The target is a SnoaL-like domain-containing protein.

Target sequence: MNVIKKRFLVGFCLLSITSIVAAKDLTPRNLTQEEENRALVINFYDNFFNKHQVDVATKTLAEDYKQHNPYVPDGRSPAITYFEGFFKENPQSSAKIIRSSVDGDIVWLHVHSKVNNDDLGKAVVDIFRVKDGKIVEHWDVIQNVPEHAENSNTMF

Starting nanobody, numbered sequentially along the chain: QVQLQESGGGLVQAGGSLRLSCAASGTLSTKYSAGWYRQAPGKERELVAGIYPNGRTSYADSVKGRFTISRDNAKNTVYLQMNSLKPEDTAVYYCAVFLLDPGNMFMFRVYWGQGTQVTVSS

The predicted pose of the binder on its target:
């Protein structure tokens, strides 16, 4: 009866697949490095976007960092030129970090950005890759805060 | 649409001077930042000088005291006066204009010129 032997072999292989998944769960994370990555990004972000200290980018952004926002060029130098002008024109602009997360070399920020104190602003997810103590890559997702909402919970 | 045209590059002896111009065609708002960037062979493009809507300027350390950025908003033109030129200033120089949008800090409305060669002989 080959069918009974097949069923036992499949059952044993499925248990083996479950054990393989459990073995991968034993792969150690570097939680100290992850927290250092998160702290580095939070410190950069606050100094840059909330304190308007544009020069921190020379220390923390890699010169050739890769940008995934389709409206933003790659590289540190264009970011410095743009934001130096933007912050001088908008001295009240802010980007409040609501919460953060880290997984390996990727840091995620949930942000409420405003161009001034009267702005309803934008909900932003900023995503950073950290390598060798530098930000080397950035993504974002941006949604406008509407004047009217179907609930009272806010976007934050 | 904004198009930028650089001019004023060329060959100059060390210690000489050049003035680069960046003329914009099309509609510019009165609120923009501009910069001169340079790229030498085998190097990444670097910011040389910036000028901001409030009239403030910034310079790379390597050019401070020798280069002056300015603009004429009536002519939609940005200038780079380069004095006391050195062989290490040899590069392609690019003009960039950043239109500032008060409602969206995450949109760099950036325009680049095609570049102008500056060659400083010893």
């Amino acid at each position: 009866m080959n069918v009974i032997k097949k069923r036992f072999l499949v059952g044993f292989c499925l248990l083996s697949i479950t054990s393989i998944v459990a073995a991968k769960d034993l792969t150690p994370r570097n939680l100290t490095q992850e927290e250092e990555n998160r702290a580095l990004v939070i410190n950069f972000y606050d100094n840059f976007f909330n304190k308007h200290q544009v020069d921190v980018a020379t220390k923390t952004l890699a010169e050739d960092y890769k940008q995934h926002n389709p409206y933003v060029p790659d590289g540190r130098s264009p970011a410095i030129t743009y934001f130096e002008g933007f912050f001088k024109e908008n001295p009240q602009s802010s980007a409040k970090i609501i919460r953060s997360s880290v997984d390996g070399d990727i840091v995620w920020l949930h942000v409420h950005s405003k161009v001034n104190n009267d702005d309803l602003g934008k909900a932003v997810v900023d995503i950073f890759r950290v390598k060798d103590g530098k930000i080397v890559e950035h993504w974002d997702v941006i949604q406008n805060v509407p004047e009217h909402a179907e609930n009272s919970n806010t976007m934050f | 649409q904004v198009q930028l045209q650089e001019s004023g590059g060329g060959l100059v002896q060390a210690g000489g001077s050049l003035r680069l111009s960046c003329a914009a065609s099309g509609t510019l708002s009165t609120k923009y930042s501009a910069g001169w960037y340079r790229q030498a062979p085998g190097k990444e493009r670097e910011l040389v000088a910036g000028i901001y809507p409030n009239g403030r300027t910034s310079y790379a350390d390597s050019v401070k005291g020798r280069f002056t950025i300015s603009r004429d908003n009536a002519k939609n033109t940005v200038y780079l006066q380069m004095n006391s030129l050195k062989p290490e200033d040899t590069a392609v120089y690019y003009c960039a204009v950043f239109l500032l949008d008060p409602g969206n800090m995450f949109m760099f409305r950036v325009y680049w010129g095609q570049g102008t060669q500056v060659t400083v002989s010893s």

All structures and binding outcomes here were predicted by computation, and none was measured in an assay.

## Candidate 1: R56S and P102A

Binder R56, in CDR2, lay against the like-charged target K88, while P102, in CDR3, grazed target V115. Together, R56S and P102A were predicted to strengthen binding, and both were kept. S56 only brushed target K88, which now packed against binder Y52, and A102 had no steady partner. Relief of charge repulsion may explain the gain, but neither mutation was tried alone.

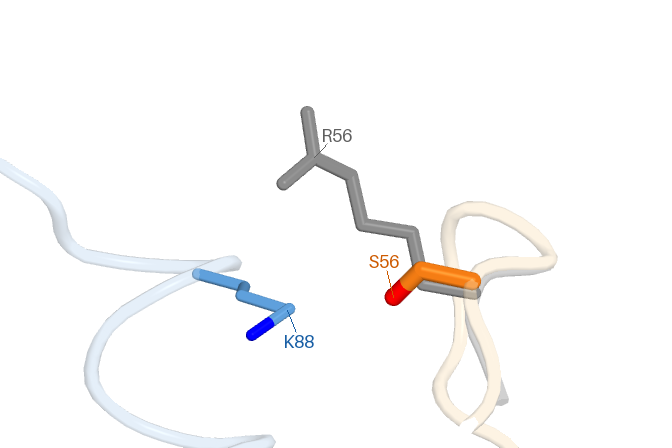
R56S beside target K88, with the old side chain gray, the new one orange and the target residue blue. The close-ups each come from a single predicted structure, whose polar contacts are dashed; the text goes by what most predictions agree on, which may be fewer bonds.

## Candidate 2: S58R

Binder S58, in CDR2, scarcely reached target E84. The prediction was that binding would improve if S58R were made, and it joined the best design so far. R58 formed salt bridges with target D55 and E84 and rested on I80. Its length and positive charge probably suited this acidic patch.

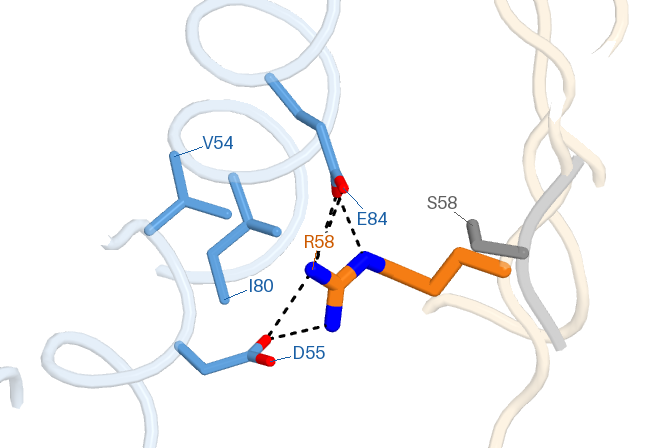
S58R with target V54, D55, I80 and E84.

## Candidate 3: P53Y

Binder P53, in CDR2, packed against target E89. With P53Y, the modelled complex was far less stable, so proline stayed. Tyrosine still met target E89, but hydrogen bonds to target S77 and Y82 were lost elsewhere. Proline's rigid backbone may have helped shape the loop.

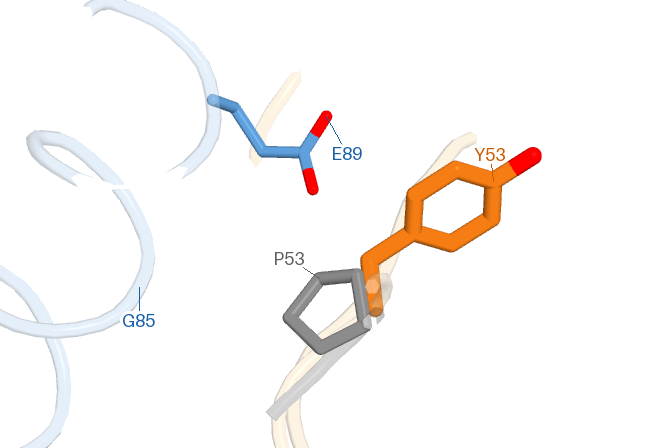
P53Y with target G85 and E89.

## Candidate 4: R58Y

Binder R58 bridged target D55 and E84 and touched I80. R58Y greatly weakened predicted binding and was dropped. Tyrosine found no lasting contact, presumably because a neutral ring could not replace the charge pairing.

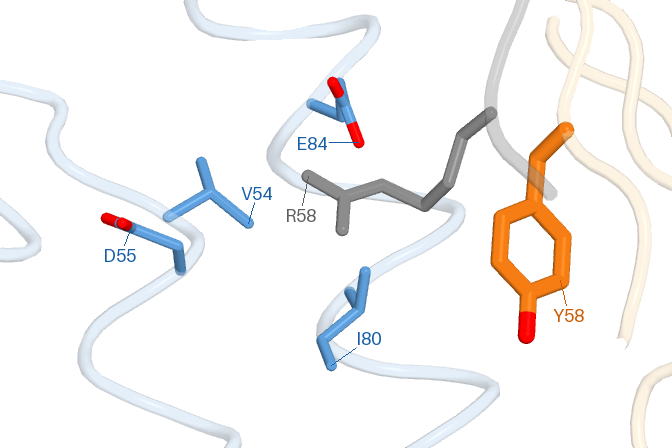
R58Y with target V54, D55, I80 and E84.

## Candidate 5: M107I

Binder M107, in CDR3, lay on target Y71 and made a backbone hydrogen bond to target Y82. Binding was expected to be about the same if M107I were made, and methionine was retained. Isoleucine preserved both contacts, suggesting that either hydrophobic side chain could serve.

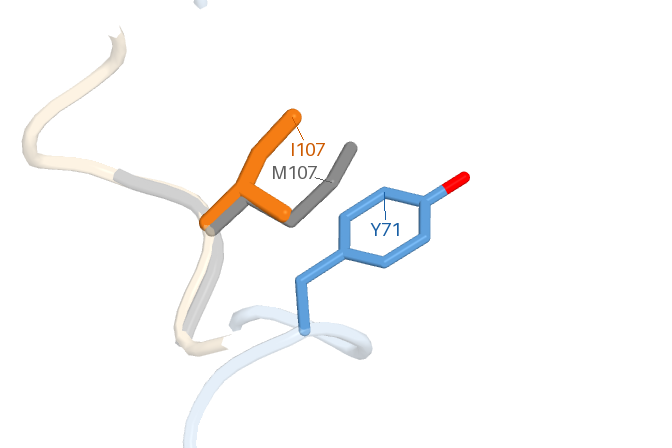
M107I with target Y71.

## Candidate 6: R58M

This mutation replaced the binder arginine that contacted target D55, I80 and E84. The complex was predicted to be less stable with R58M, which was not kept. Methionine had no steady contact, and binder Y52 lost its hydrogen bond to target E84. Length without charge was apparently not enough.

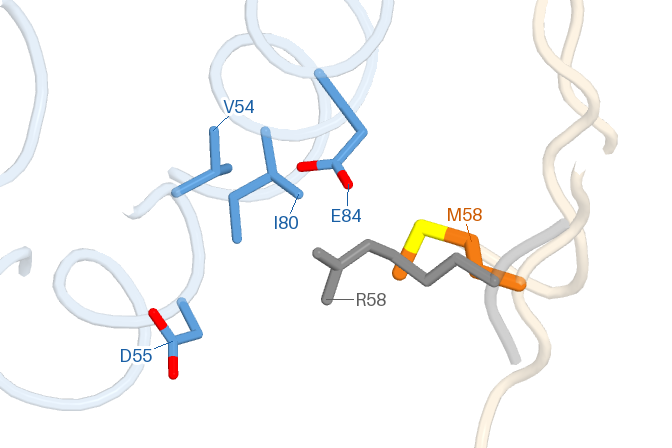
R58M with target V54, D55, I80 and E84.

## Candidate 7: F108L

Binder F108, in CDR3, nestled among target V72, P73, A79, Y82 and F83, its backbone hydrogen-bonded to that of target Y71. F108L sharply weakened computed binding and was discarded. Leucine lost that bond and the packing with target A79 and F83, probably because it filled this hydrophobic pocket less fully.

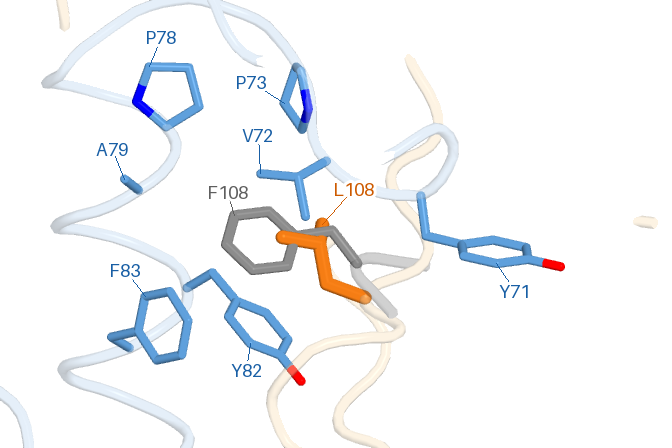
F108L with target Y71, V72, P73, P78, A79, Y82 and F83.

## Candidate 8: R58S and A102G

Binder R58 engaged target D55, I80 and E84, while A102 at most grazed target F86, N90 and V115. Making R58S and A102G was predicted to compromise binding, so neither was adopted. S58 barely reached target E84, and G102 had no steady partner. The missing salt bridges were a likely cause, though the effect of glycine was not isolated.

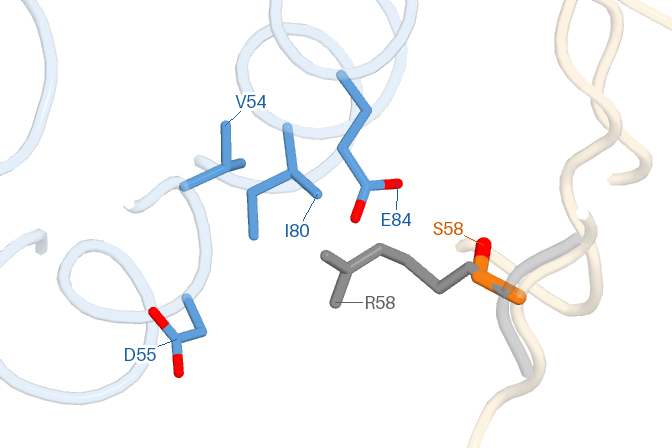
R58S with target V54, D55, I80 and E84.

## Candidate 9: F98L

Binder F98, in CDR3, covered P78, T81 and Y82 on a target helix. Once the binder acquired F98L, the modelled complex was much less stable, and the mutation was set aside. Leucine kept target T81 and Y82 but lost P78, and several contacts shifted elsewhere. Phenylalanine's particular shape seemed to fit this helix face better.

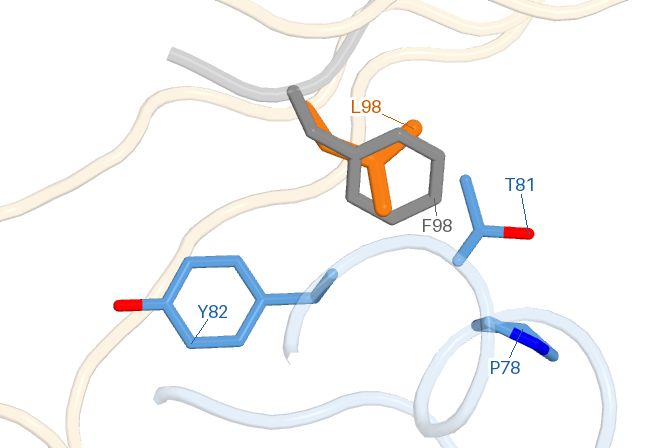
F98L with target P78, T81 and Y82.

## Candidate 10: Y52F

Binder Y52, in CDR2, lay along target T81, E84, G85 and K88 and hydrogen-bonded to E84. Y52F strengthened predicted binding and was carried forward. Phenylalanine kept the packing without that bond, and binder Y37 and M107 also lost hydrogen bonds. The contacts did not explain the gain, though burying the hydroxyl may have cost more than its bond returned.

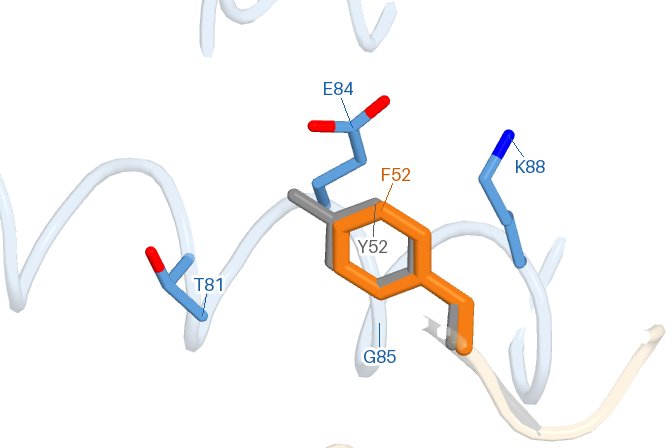
Y52F with target T81, E84, G85 and K88.

## Candidate 11: F98Y and N104Y

In the binder's CDR3, F98 touched target P78, T81 and Y82, and N104 touched target K122. Binding was expected to suffer badly if F98Y and N104Y were made, and both were dropped. Y98 lost target P78, while Y104 added packing with target I142 and a backbone hydrogen bond to Y82. Binder G103 lost its bond to target K122. Either larger side chain could have disturbed the fit.

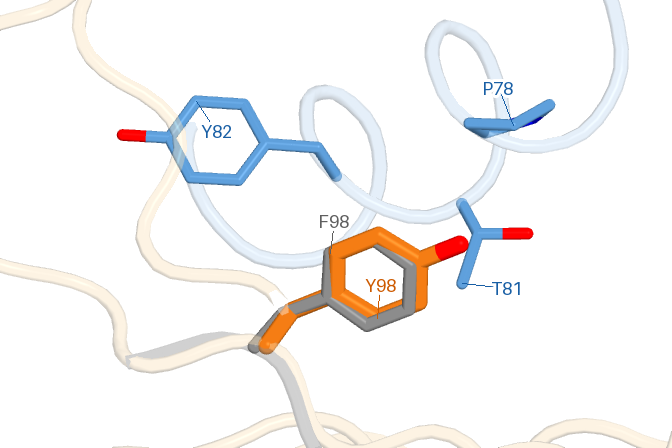
F98Y with target P78, T81 and Y82.

## Candidate 12: S33N

Binder S33, in CDR1, lightly touched target G85. With S33N, the computed complex was less stable than that of the best design so far, so serine stayed. Asparagine gained hydrogen bonds to the backbone of target T81 and Y82. These did not account for the result, but burying a larger polar group may have been costly.

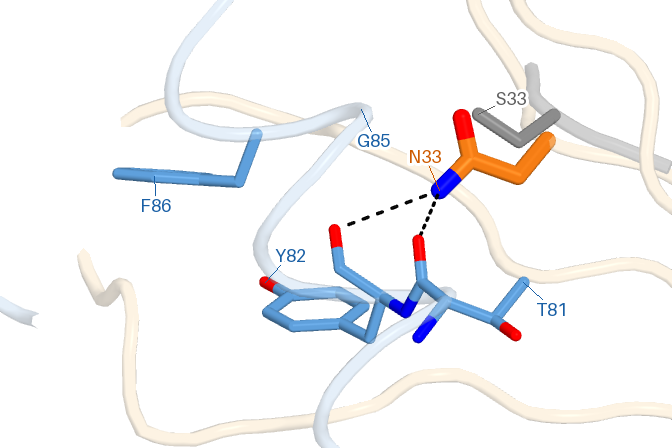
S33N with target T81, Y82, G85 and F86.

## Candidate 13: F98S

This mutation removed the binder ring that spanned target P78, T81 and Y82. F98S was predicted to weaken binding greatly and was not kept. Serine reached only target Y82, and binder G103 lost its bond to target K122. The small polar side chain probably left the helix poorly covered.

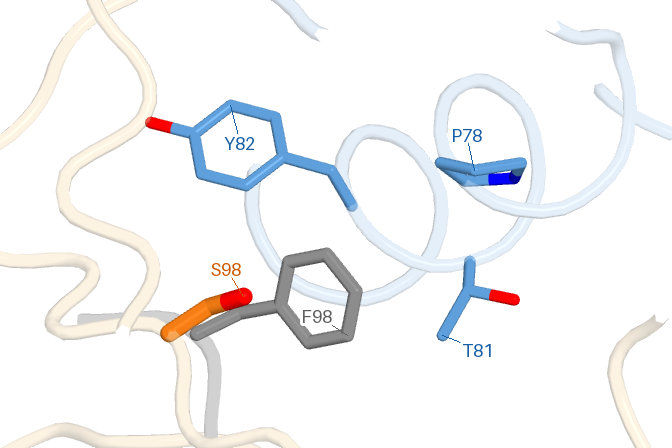
F98S with target P78, T81 and Y82.

## Candidate 14: A102L

Binder A102 had only glancing contact with target F86, N90 and V115. The prediction was that A102L would compromise binding, so alanine remained. Leucine found no steady partner, and neighbouring G103 lost its backbone hydrogen bond to target K122. The added bulk may have shifted the loop.

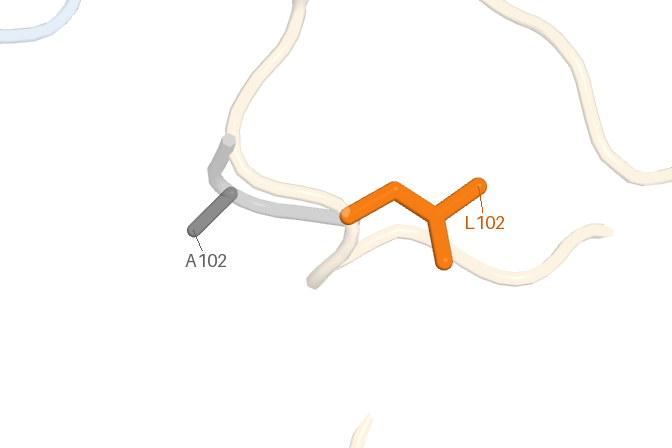
A102L, with the old binder laid onto the new pose and no target residue near enough to draw.

## Candidate 15: F98I

Here isoleucine replaced binder F98, which rested on target P78, T81 and Y82. The complex was predicted to be far less stable with F98I, which was discarded. I98 lost target P78, while binder L100 and F108 lost target G85 and A79, respectively. Every replacement at position 98 had given up P78, suggesting that shape mattered beyond hydrophobicity alone.

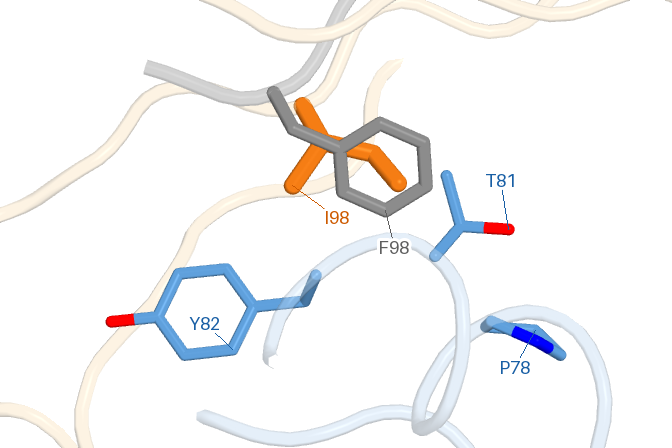
F98I with target P78, T81 and Y82.

## Candidate 16: F106L

Binder F106, in CDR3, packed against target strand residues S113, V124 and I142 and made a backbone hydrogen bond to target N69. F106L weakened modelled binding and was left out. Leucine kept the bond and target I142 but lost S113 and V124, probably because it lacked the ring's reach.

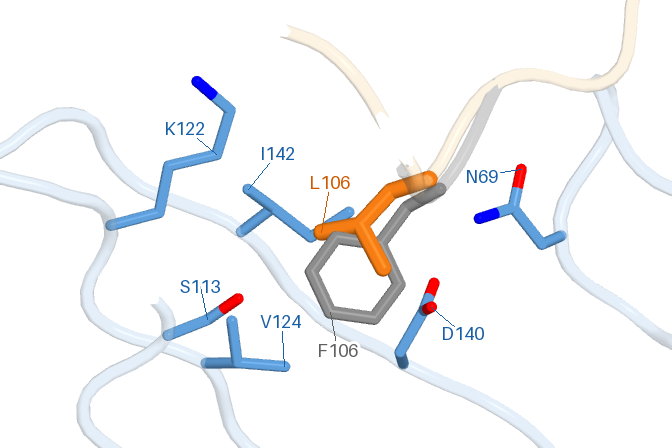
F106L with target N69, S113, K122, V124, D140 and I142.

## Candidate 17: P53I

Binder P53 sat against target E89. Binding was expected to be severely compromised if P53I were made, so proline was retained. Isoleucine only skimmed target E89. Since tyrosine had kept that contact and also fared poorly, loss of proline's backbone constraint was the likelier explanation.

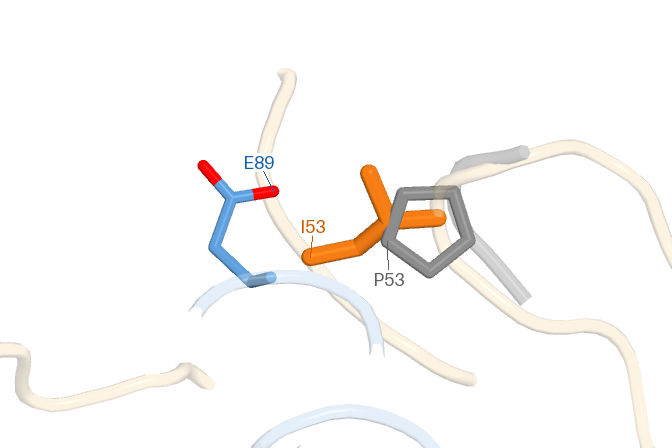
P53I with target E89.

## Final design

The best design overall was candidate 10, carrying Y52F, R56S, S58R and P102A. Its predicted binding was far better than that of the starting nanobody, with moderate confidence in the modelled interface.

Final sequence: QVQLQESGGGLVQAGGSLRLSCAASGTLSTKYSAGWYRQAPGKERELVAGIFPNGSTRYADSVKGRFTISRDNAKNTVYLQMNSLKPEDTAVYYCAVFLLDAGNMFMFRVYWGQGTQVTVSS

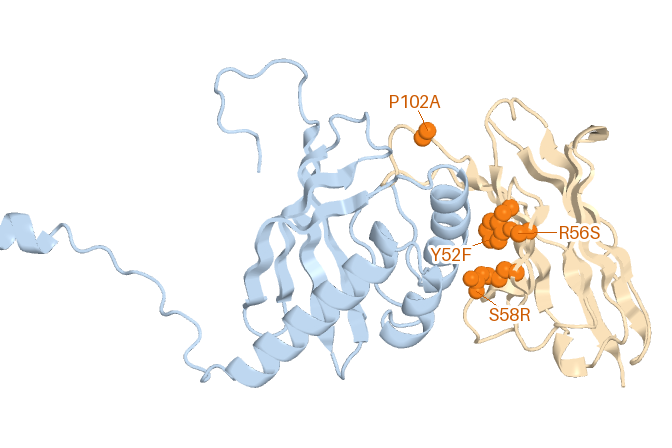
The whole final complex, with the target pale blue, the binder pale orange and side chains that differ from the start as orange spheres.

## What this target wants from a binder

The predictions favored phenylalanines in the binder's CDR3: F98 on the target helix at P78, T81 and Y82, F106 against the target strands, and F108 in the pocket around target V72, A79 and F83. Leucine fell short at each, whereas position 107 accepted methionine or isoleucine.

In CDR2, they favored arginine at 58 to pair with target D55 and E84, phenylalanine over tyrosine at 52, and proline at 53. Binder S56, near target K88, and A102 were favored as a pair.

The changes to avoid, by these predictions, were removing the charge at binder position 58, replacing P53 or the CDR3 phenylalanines, and adding bulk as in S33N or A102L, even where new hydrogen bonds appeared.